# Reading a minibinder interface, mutation by mutation

An isoleucine on a target loop, met by four side chains from one binder helix, is the landmark of this site. The target is a bacterial transcription activator effector binding domain-containing protein from Ruminococcus, and the binder is an 85-residue minibinder.

Target sequence: MQILKNQMISRNNLVICKKKISQTDIFKFIRYASDNIRALDLEISDNVMFTTLKSEDGDLTEVIIPVNGKVKPNGDFEYQPMFRLINAVTIRHEGSFEVIGSTEKKLTEYIEDNHFEPITGPYYVVVRNDTENRDDSIIDIYIGVNYNVL

Starting binder sequence: GTLPGFTIRLRERDGDRYRFDVRLDGRRYEFRATVLTPTTIEVDIFDLDADPPFSMAIHFPSTDPPDIFFQKNAGYFRLLLRLAQ

Modelled complex:
């Protein structure tokens, strides 16, 4: 998989769903959240994204769902007008989600070897997630960096 | 610290929560930074001149407190805001 530089994610009208879940449950949660969005007569307008926040109480997963309009927040989710991640380096993970860590390591080693300074945590863009075969996922990993040294 | 046309000033601190008054070329923003863990800052950015004020949240690995983190990375945030236009 080729590593690309100077990449950006820019999306408007996002539904944010947060939950403490295990890695194995992330796609079940994404599907559940997506189904609820569609049940509200909203259209998902682009690839779903997620990130995981490490904490002492366990990992909090934040799912970010682009939709086709402004949404009134409720107790189940939040609304953000925009998400933007700039100056990103990215790598495409193809295969089983269970081994995405090895792909992510290639990206973080590339950043270190090139002396870039990582600024954001990793964000994951779900390009393809075939629920019948988890070994057939396509997920792009983005990390925002500073390219400059001195 | 500042860059041309760009200022970030700490307005309020309440424990792990920091609020900054941010300006870029006359446009007003508010950054709300929360220290989620010793190594992670969540930054919520509000465009105060939008109606309604829009926001986005991004998580940043950092062992520095938010005021130091923003000074070190002012160029990143300046570019982030310019591209939001």
């Amino acid at each position: 998989m080729q590593i690309l530089k100077n990449q950006m994610i820019s999306r408007n009208n996002l539904v944010i769903c947060k939950k403490k879940i295990s890695q194995t449950d992330i796609f079940k949660f994404i599907r559940y959240a997506s189904d609820n969005i569609r049940a509200l007569d909203l259209e998902i307008s682009d690839n779903v994204m997620f990130t995981t926040l490490k904490s002492e109480d366990g990992d909090l997963t934040e799912v970010i769902i682009p939709v086709n309009g402004k949404v009134k927040p409720n107790g189940d989710f939040e609304y953000q007008p925009m998400f933007r991640l700039i100056n990103a380096v990215t790598i495409r993970h193809e295969g089983s989600f269970e081994v995405i860590g090895s792909t992510e390591k290639k990206l973080t080693e590339y950043i270190e070897d090139n002396h870039f300074e990582p600024i954001t945590g990793p964000y994951y863009v779900v390009v393809r997630n075939d629920t019948e075969n988890r070994d057939d996922s396509i997920i792009d990993i983005y990390i925002g960096v500073n390219y400059n040294v001195l | 610290g500042t860059l041309p046309g760009f200022t970030i000033r700490l307005r309020e601190r309440d424990g792990d929560r920091y609020r900054f008054d941010v300006r870029l070329d006359g446009r007003r923003y508010e950054f709300r930074a929360t220290v989620l863990t010793p190594t992670t800052i969540e930054v919520d950015i509000f465009d105060l001149d939008a109606d309604p004020p829009f926001s986005m949240a991004i998580h940043f690995p950092s062992t520095d407190p938010p005021d130091i983190f923003f000074q070190k990375n002012a160029g990143y945030f300046r570019l982030l805001l310019r591209l939001a236009q």

Every structure and every effect on binding described here comes from computation rather than measurement. Each variant is made from and compared with the parent, the best design so far. All mutations are in the binder.

## Phe60Asp and Leu80Trp

What happens with an acid on strand 5 and a bulky ring on helix 1?

Result: The variant is predicted to bind far worse, with no reliable pose. In the parent, Phe60 rests on target Ile119 and Thr120, and Leu80 on target Arg84 and Ile86. Aspartate may sacrifice nonpolar packing and tryptophan may crowd the helix, but their effects cannot be separated.

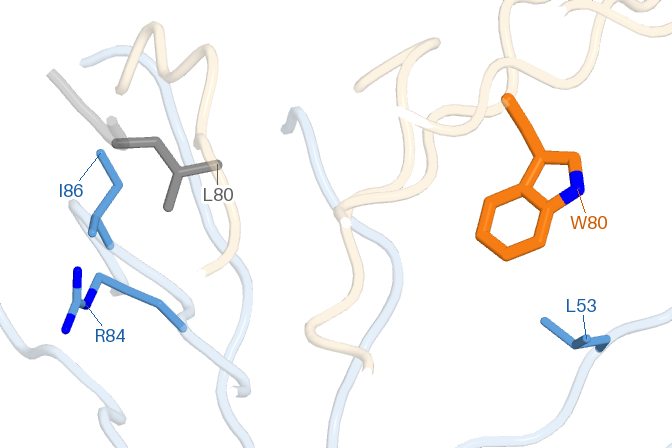
Leu80Trp is overlaid on the parent's pose, with the old side chain gray, the new one orange, and target Leu53, Arg84 and Ile86 blue. Dashes in these pictures mark polar contacts in a single prediction; the discussion ignores those that don't recur across predictions.

## Leu83Val

How does a shorter side chain fare near the end of the helix?

Result: Predicted binding is far worse. The parent's Leu83 touches target Ile86 and makes a backbone hydrogen bond to target Arg84, whereas the variant cannot be placed with confidence. These contacts do not explain so large a loss.

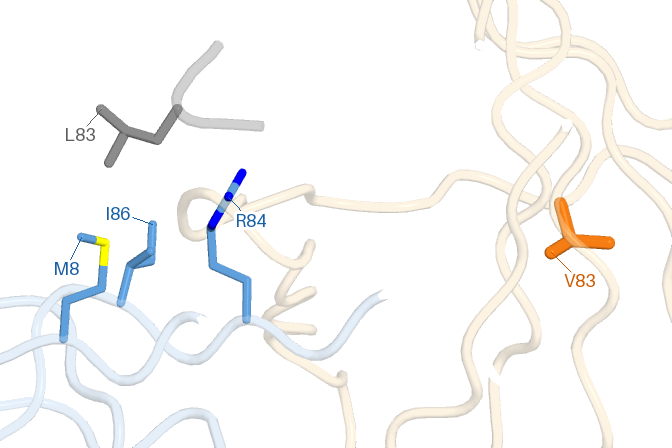
Leu83Val is laid onto the parent's pose beside target Met8, Arg84 and Ile86.

## Leu80Tyr

Can tyrosine stand in for this helix leucine?

Result: This mutation is predicted to make binding far worse. Leu80 lies against target Arg84 and Ile86 in the parent, and no dependable pose emerges with tyrosine. A long, rigid ring plausibly fits that space less well than compact leucine.

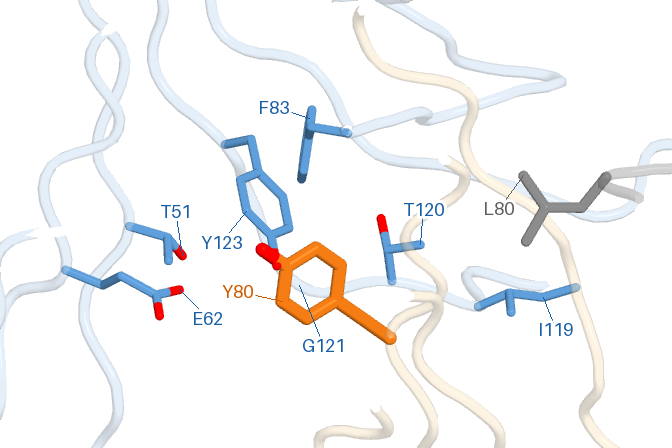
Leu80Tyr is superimposed on the parent's pose, with target residues including Phe83, Ile119 and Tyr123.

## Glu42Asp and Leu83Met

What follows from a shorter acid on strand 4 and a flexible side chain on the helix?

Result: Predicted binding is about the same, and the parent stays. Binder residue 42 no longer sits near the like charge of target Glu62, but residue 83 loses steady contact with target Arg84 and Ile86. Hydrogen bonds from binder His59 to target Tyr123 and binder Tyr76 to target Ile86 also disappear. Reduced repulsion may offset these losses.

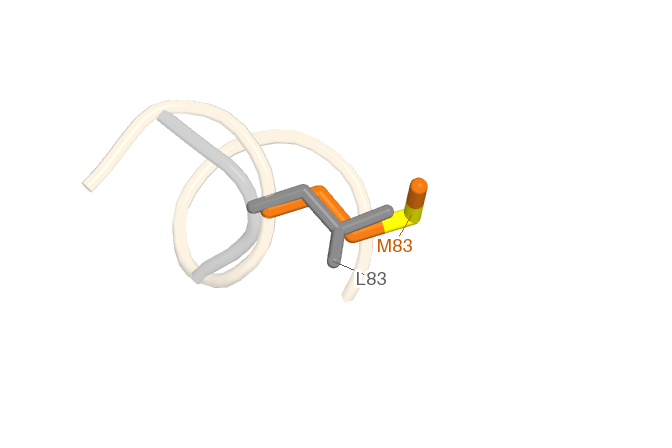
Leu83Met is shown with the parent laid onto the variant's pose and no target residue near enough to draw.

## His59Tyr and Pro61Arg

What do two larger side chains do on strand 5?

Result: The variant is predicted to bind far better and becomes the parent. Tyr59 keeps histidine's contacts with target Leu53 and Tyr123 and loses a backbone hydrogen bond with target Gly121, but it reaches target Thr51 and hydrogen-bonds to target Glu62. Arg61 retains proline's packing and adds a backbone hydrogen bond with target Ile119, plausibly because it has the amide hydrogen that proline lacks.

Binder Ile58 also gains contact with target Phe83 and Leu85, and binder Glu42 is no longer close to target Glu62. Neither mutation can take sole credit.

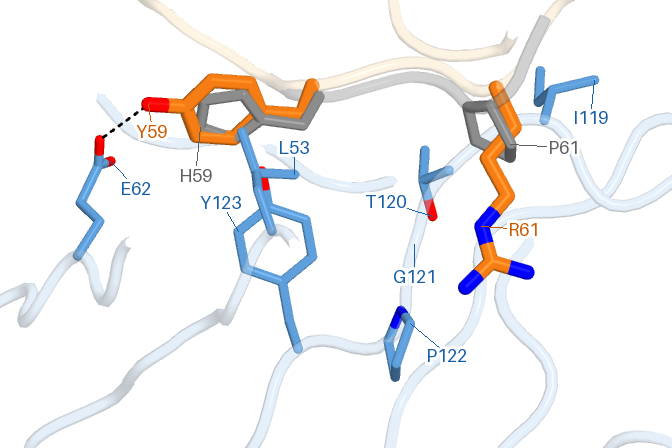
His59Tyr and Pro61Arg appear with target Leu53, Glu62 and the stretch from Ile119 to Tyr123.

## Leu79Tyr and Leu80Glu

Can neighbouring helix leucines give way to a ring and an acid?

Result: Binding is predicted to be far worse, and the pose is uncertain. Both leucines touch target Ile86 in the parent. Glutamate could in principle pair with target Arg84, but a charge beside a nonpolar patch may be costly, as may tyrosine's bulk.

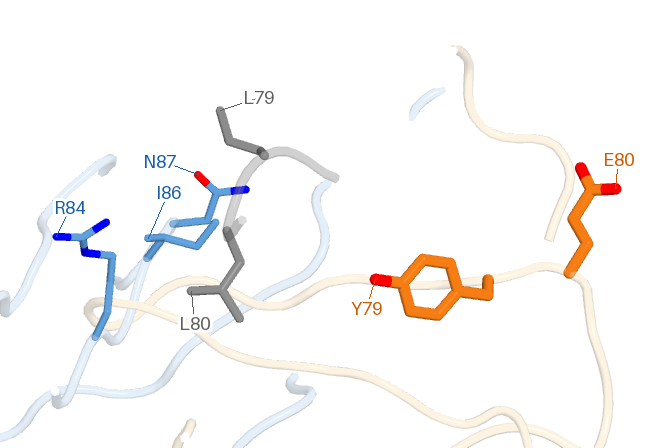
Leu79Tyr and Leu80Glu are overlaid on the parent's pose near target Arg84, Ile86 and Asn87.

## Ser55Ala and Ile58Lys

What if strand 5 loses a hydroxyl and gains a positive charge?

Result: The pair is predicted to bind far worse, without a trustworthy pose. The parent's Ser55 only grazes the target, while Ile58 nestles against target Phe83, Leu85 and Tyr123. Lysine among these hydrophobic groups is the likelier cause, though it is not tested alone.

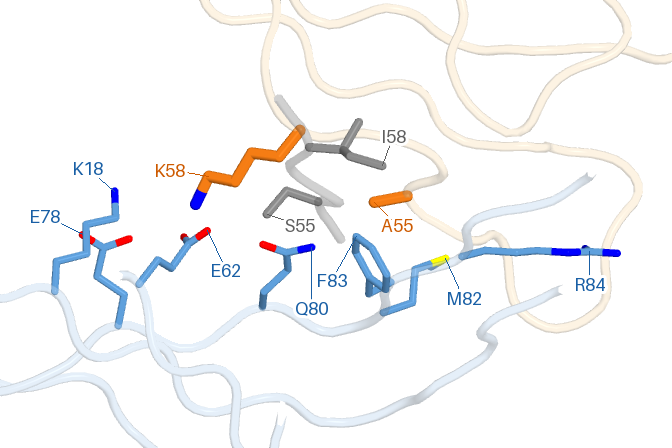
Ser55Ala and Ile58Lys are shown with target residues including Glu62, Gln80, Met82 and Phe83.

## Ala84Ile

How does extra hydrophobic bulk affect the end of the helix?

Result: Predicted binding is far better, and Ile84 is carried forward. Like alanine, it touches target Met82, and it probably covers more of that flexible, nonpolar side chain. Elsewhere, binder Phe69 gains contact with target Ile119.

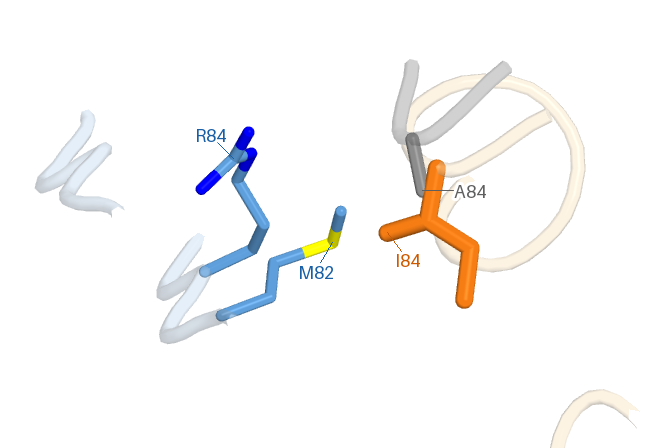
Ala84Ile is shown beside target Met82 and Arg84.

## Met56Leu and Ala57Glu

What comes of adding a branch and an acid to strand 5?

Result: This variant is predicted to bind worse. Leu56 keeps methionine's contacts with target Met82, Phe83 and Arg84. Glu57 retains the backbone hydrogen bond to target Gln80 and forms a salt bridge with target Lys18, but also approaches target Glu62 and Glu78. Repulsion may outweigh the new attraction, although leucine's shape or the lost packing of binder Leu83 on target Arg84 could contribute.

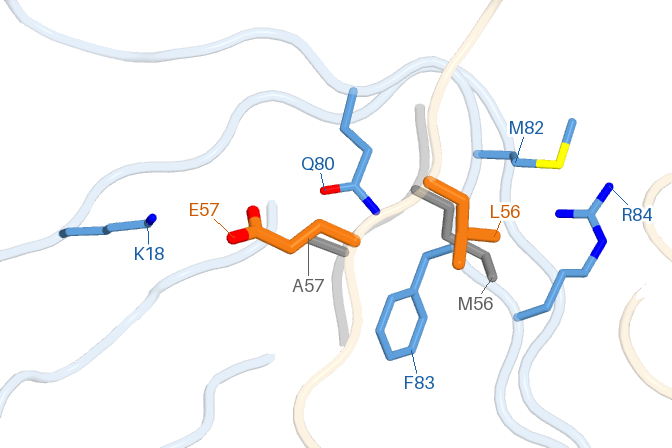
Met56Leu and Ala57Glu appear with target Lys18, Gln80, Met82, Phe83 and Arg84.

## Tyr76Thr and Leu80Met

How does the helix respond to one smaller and one more flexible side chain?

Result: Far worse binding is predicted, with no convincing placement. The parent's Tyr76 spans target Ile86 and Ile119, a reach threonine probably cannot match. Methionine may also disturb the fit against target Arg84 and Ile86.

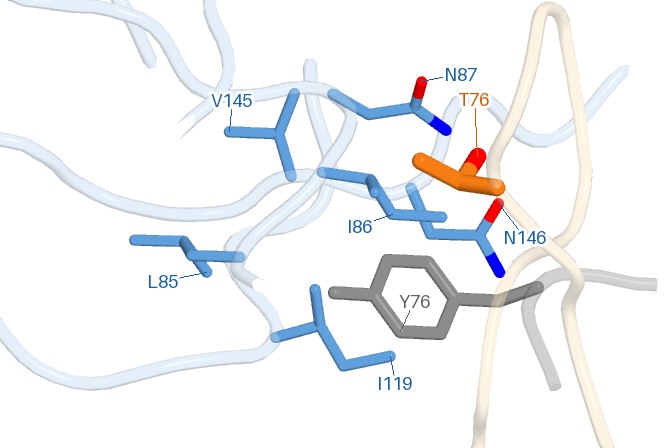
Tyr76Thr is laid onto the parent's pose among target residues including Ile86, Asn87 and Ile119.

## Tyr59His and Leu83Val

What happens when histidine returns to strand 5 and valine enters the current helix?

Result: The variant is predicted to bind better, and both mutations pass into the parent. His59 keeps the backbone hydrogen bond to target Tyr123 but gives up tyrosine's packing. Val83 stays on target Arg84 and trades target Met8 for Ile86. Binder Leu36 now meets target Leu53, and binder Glu42 is again near target Glu62.

These contacts do not clearly explain the gain. Leu83Val alone is predicted to be very damaging in the starting design, so its effect appears to depend on the surrounding sequence.

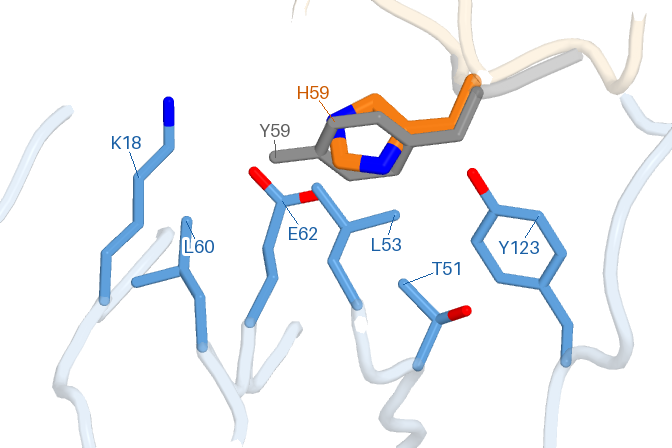
Tyr59His is shown with target residues including Thr51, Leu53, Glu62 and Tyr123.

## Ser55Leu

Can leucine replace the serine at the start of strand 5?

Result: The prediction is far worse binding, with no settled pose. In this parent, Ser55 lies against target Met82, and their backbones share a hydrogen bond. Leucine may be too large to allow that close approach.

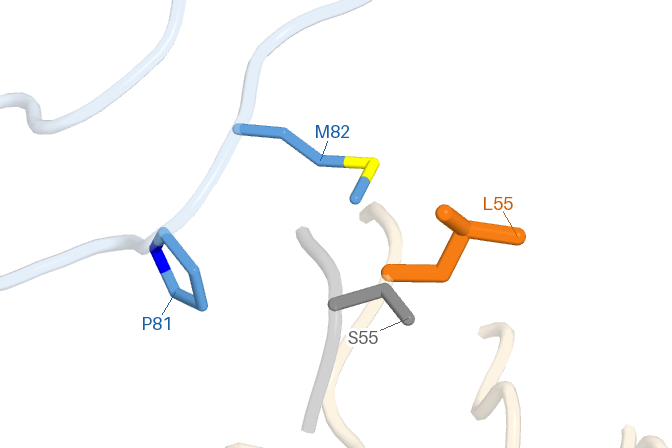
Ser55Leu is overlaid on the parent's pose beside target Pro81 and Met82.

## Thr40Met and Leu80Tyr

What do larger side chains on strand 4 and the helix bring?

Result: Together they are predicted to make binding far worse, leaving the pose unresolved. The parent's Thr40 touches target Leu53, and its Leu80 touches target Arg84 and Ile86. The earlier single mutation casts suspicion on Leu80Tyr without clearing Thr40Met.

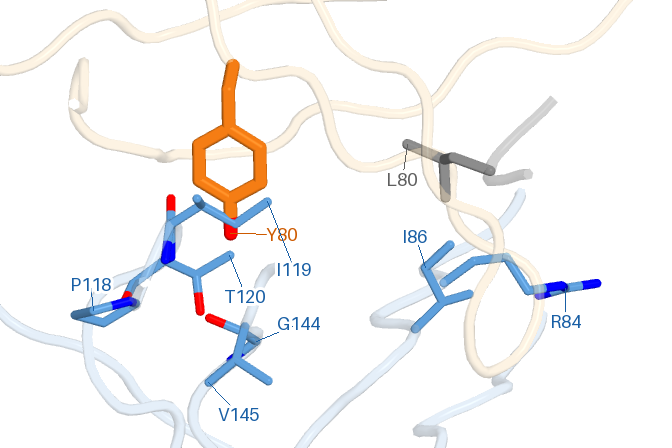
Leu80Tyr is superimposed on the parent's pose, with target residues including Arg84, Ile86 and Ile119.

## Ala57Thr

Does a small polar side chain matter at this strand 5 position?

Result: Predicted binding is essentially unchanged, so the parent keeps alanine. The hydrogen bond to target Gln80 survives, as suits a backbone interaction. Binder Arg61 gains contact with target Gly121, while binder Leu36, Glu42 and Ile58 lose contact with target Leu53, Lys18 and Leu85, respectively.

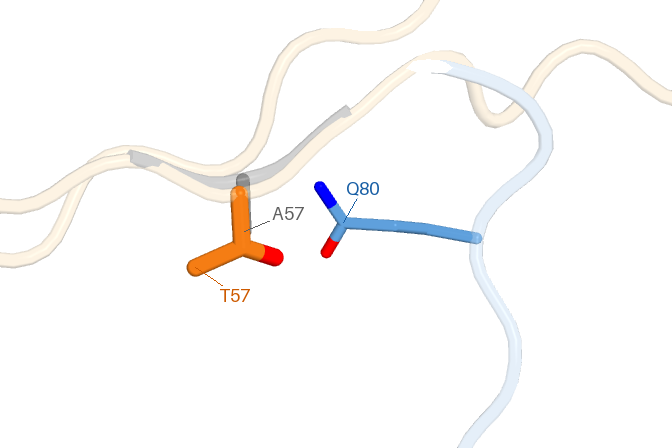
Ala57Thr is shown next to target Gln80.

## Leu48Val and Ser55Leu

What if leucine on strand 5 comes with a smaller loop residue?

Result: This combination is predicted to bind far worse and has no reliable pose. The parent's Leu48 makes no lasting target contact. Ser55Leu alone causes a large loss in the same parent, so crowding at target Met82 is the simplest reading.

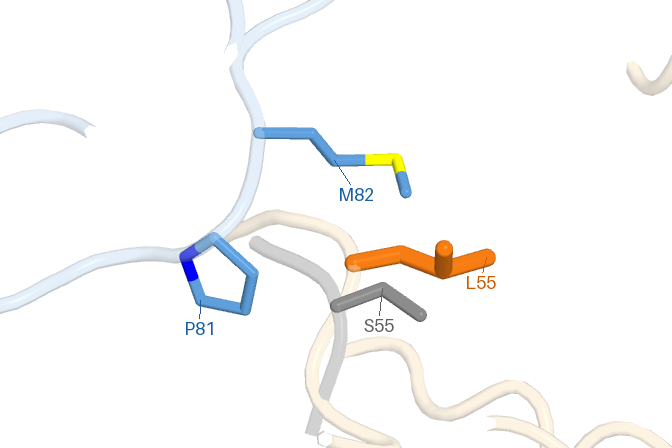
Ser55Leu from this pair is laid onto the parent's pose near target Pro81 and Met82.

## Tyr76Glu and Leu79Ile

How do an acid and a leucine isomer fare on the helix?

Result: The variant is predicted to bind far worse, and its placement is uncertain. The parent's Tyr76 contacts target Ile86, Asn87 and Ile119 and hydrogen-bonds to the Ile86 backbone. Glutamate probably cannot replace that ring and hydroxyl, though Leu79Ile may also alter packing on target Ile86.

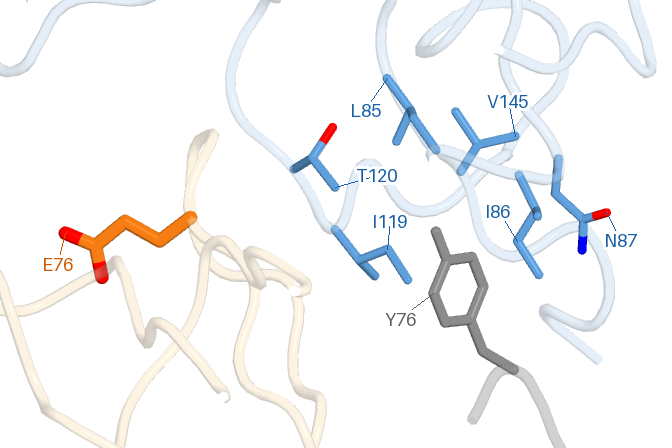
Tyr76Glu is overlaid on the parent's pose among target residues including Ile86, Asn87 and Ile119.

## Pro61Arg, Leu83Val and Ala84Ile together

The best design overall is the Tyr59His and Leu83Val variant: GTLPGFTIRLRERDGDRYRFDVRLDGRRYEFRATVLTPTTIEVDIFDLDADPPFSMAIHFRSTDPPDIFFQKNAGYFRLLLRVIQ

It differs from the start by Pro61Arg, Leu83Val and Ala84Ile, has a confidently modelled interface, and is predicted to bind far better.

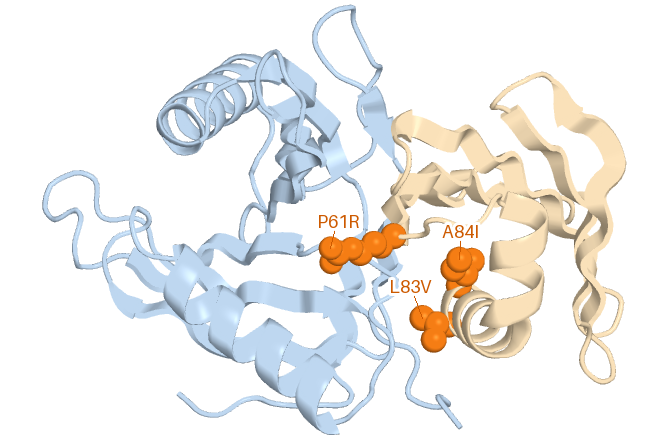
The final complex shows the target in pale blue and the binder in pale orange, with Pro61Arg, Leu83Val and Ala84Ile as orange spheres.

## What this target wants from a binder

The predictions favor a strand held by backbone hydrogen bonds beside a largely hydrophobic helix face. On binder strand 5, they favor a small Ser55, a small neutral residue at 57, and nonpolar Met56, Ile58 and Phe60, with Ile58 facing target Phe83, Leu85 and Tyr123. Binder position 59 accepts histidine or tyrosine, and Arg61 offers a backbone that pairs with target Ile119.

On the binder helix, they favor aromatic Tyr76 and aliphatic Leu79 and Leu80 around target Ile86, plus isoleucine at 84 against target Met82. The choice at binder position 83 depends on context.

The clearest things to avoid in the binder are leucine at 55 and tyrosine at 80. Charges at 57, 58, 60, 76 and 80 also look unfavorable, although each is seen only alongside a second mutation.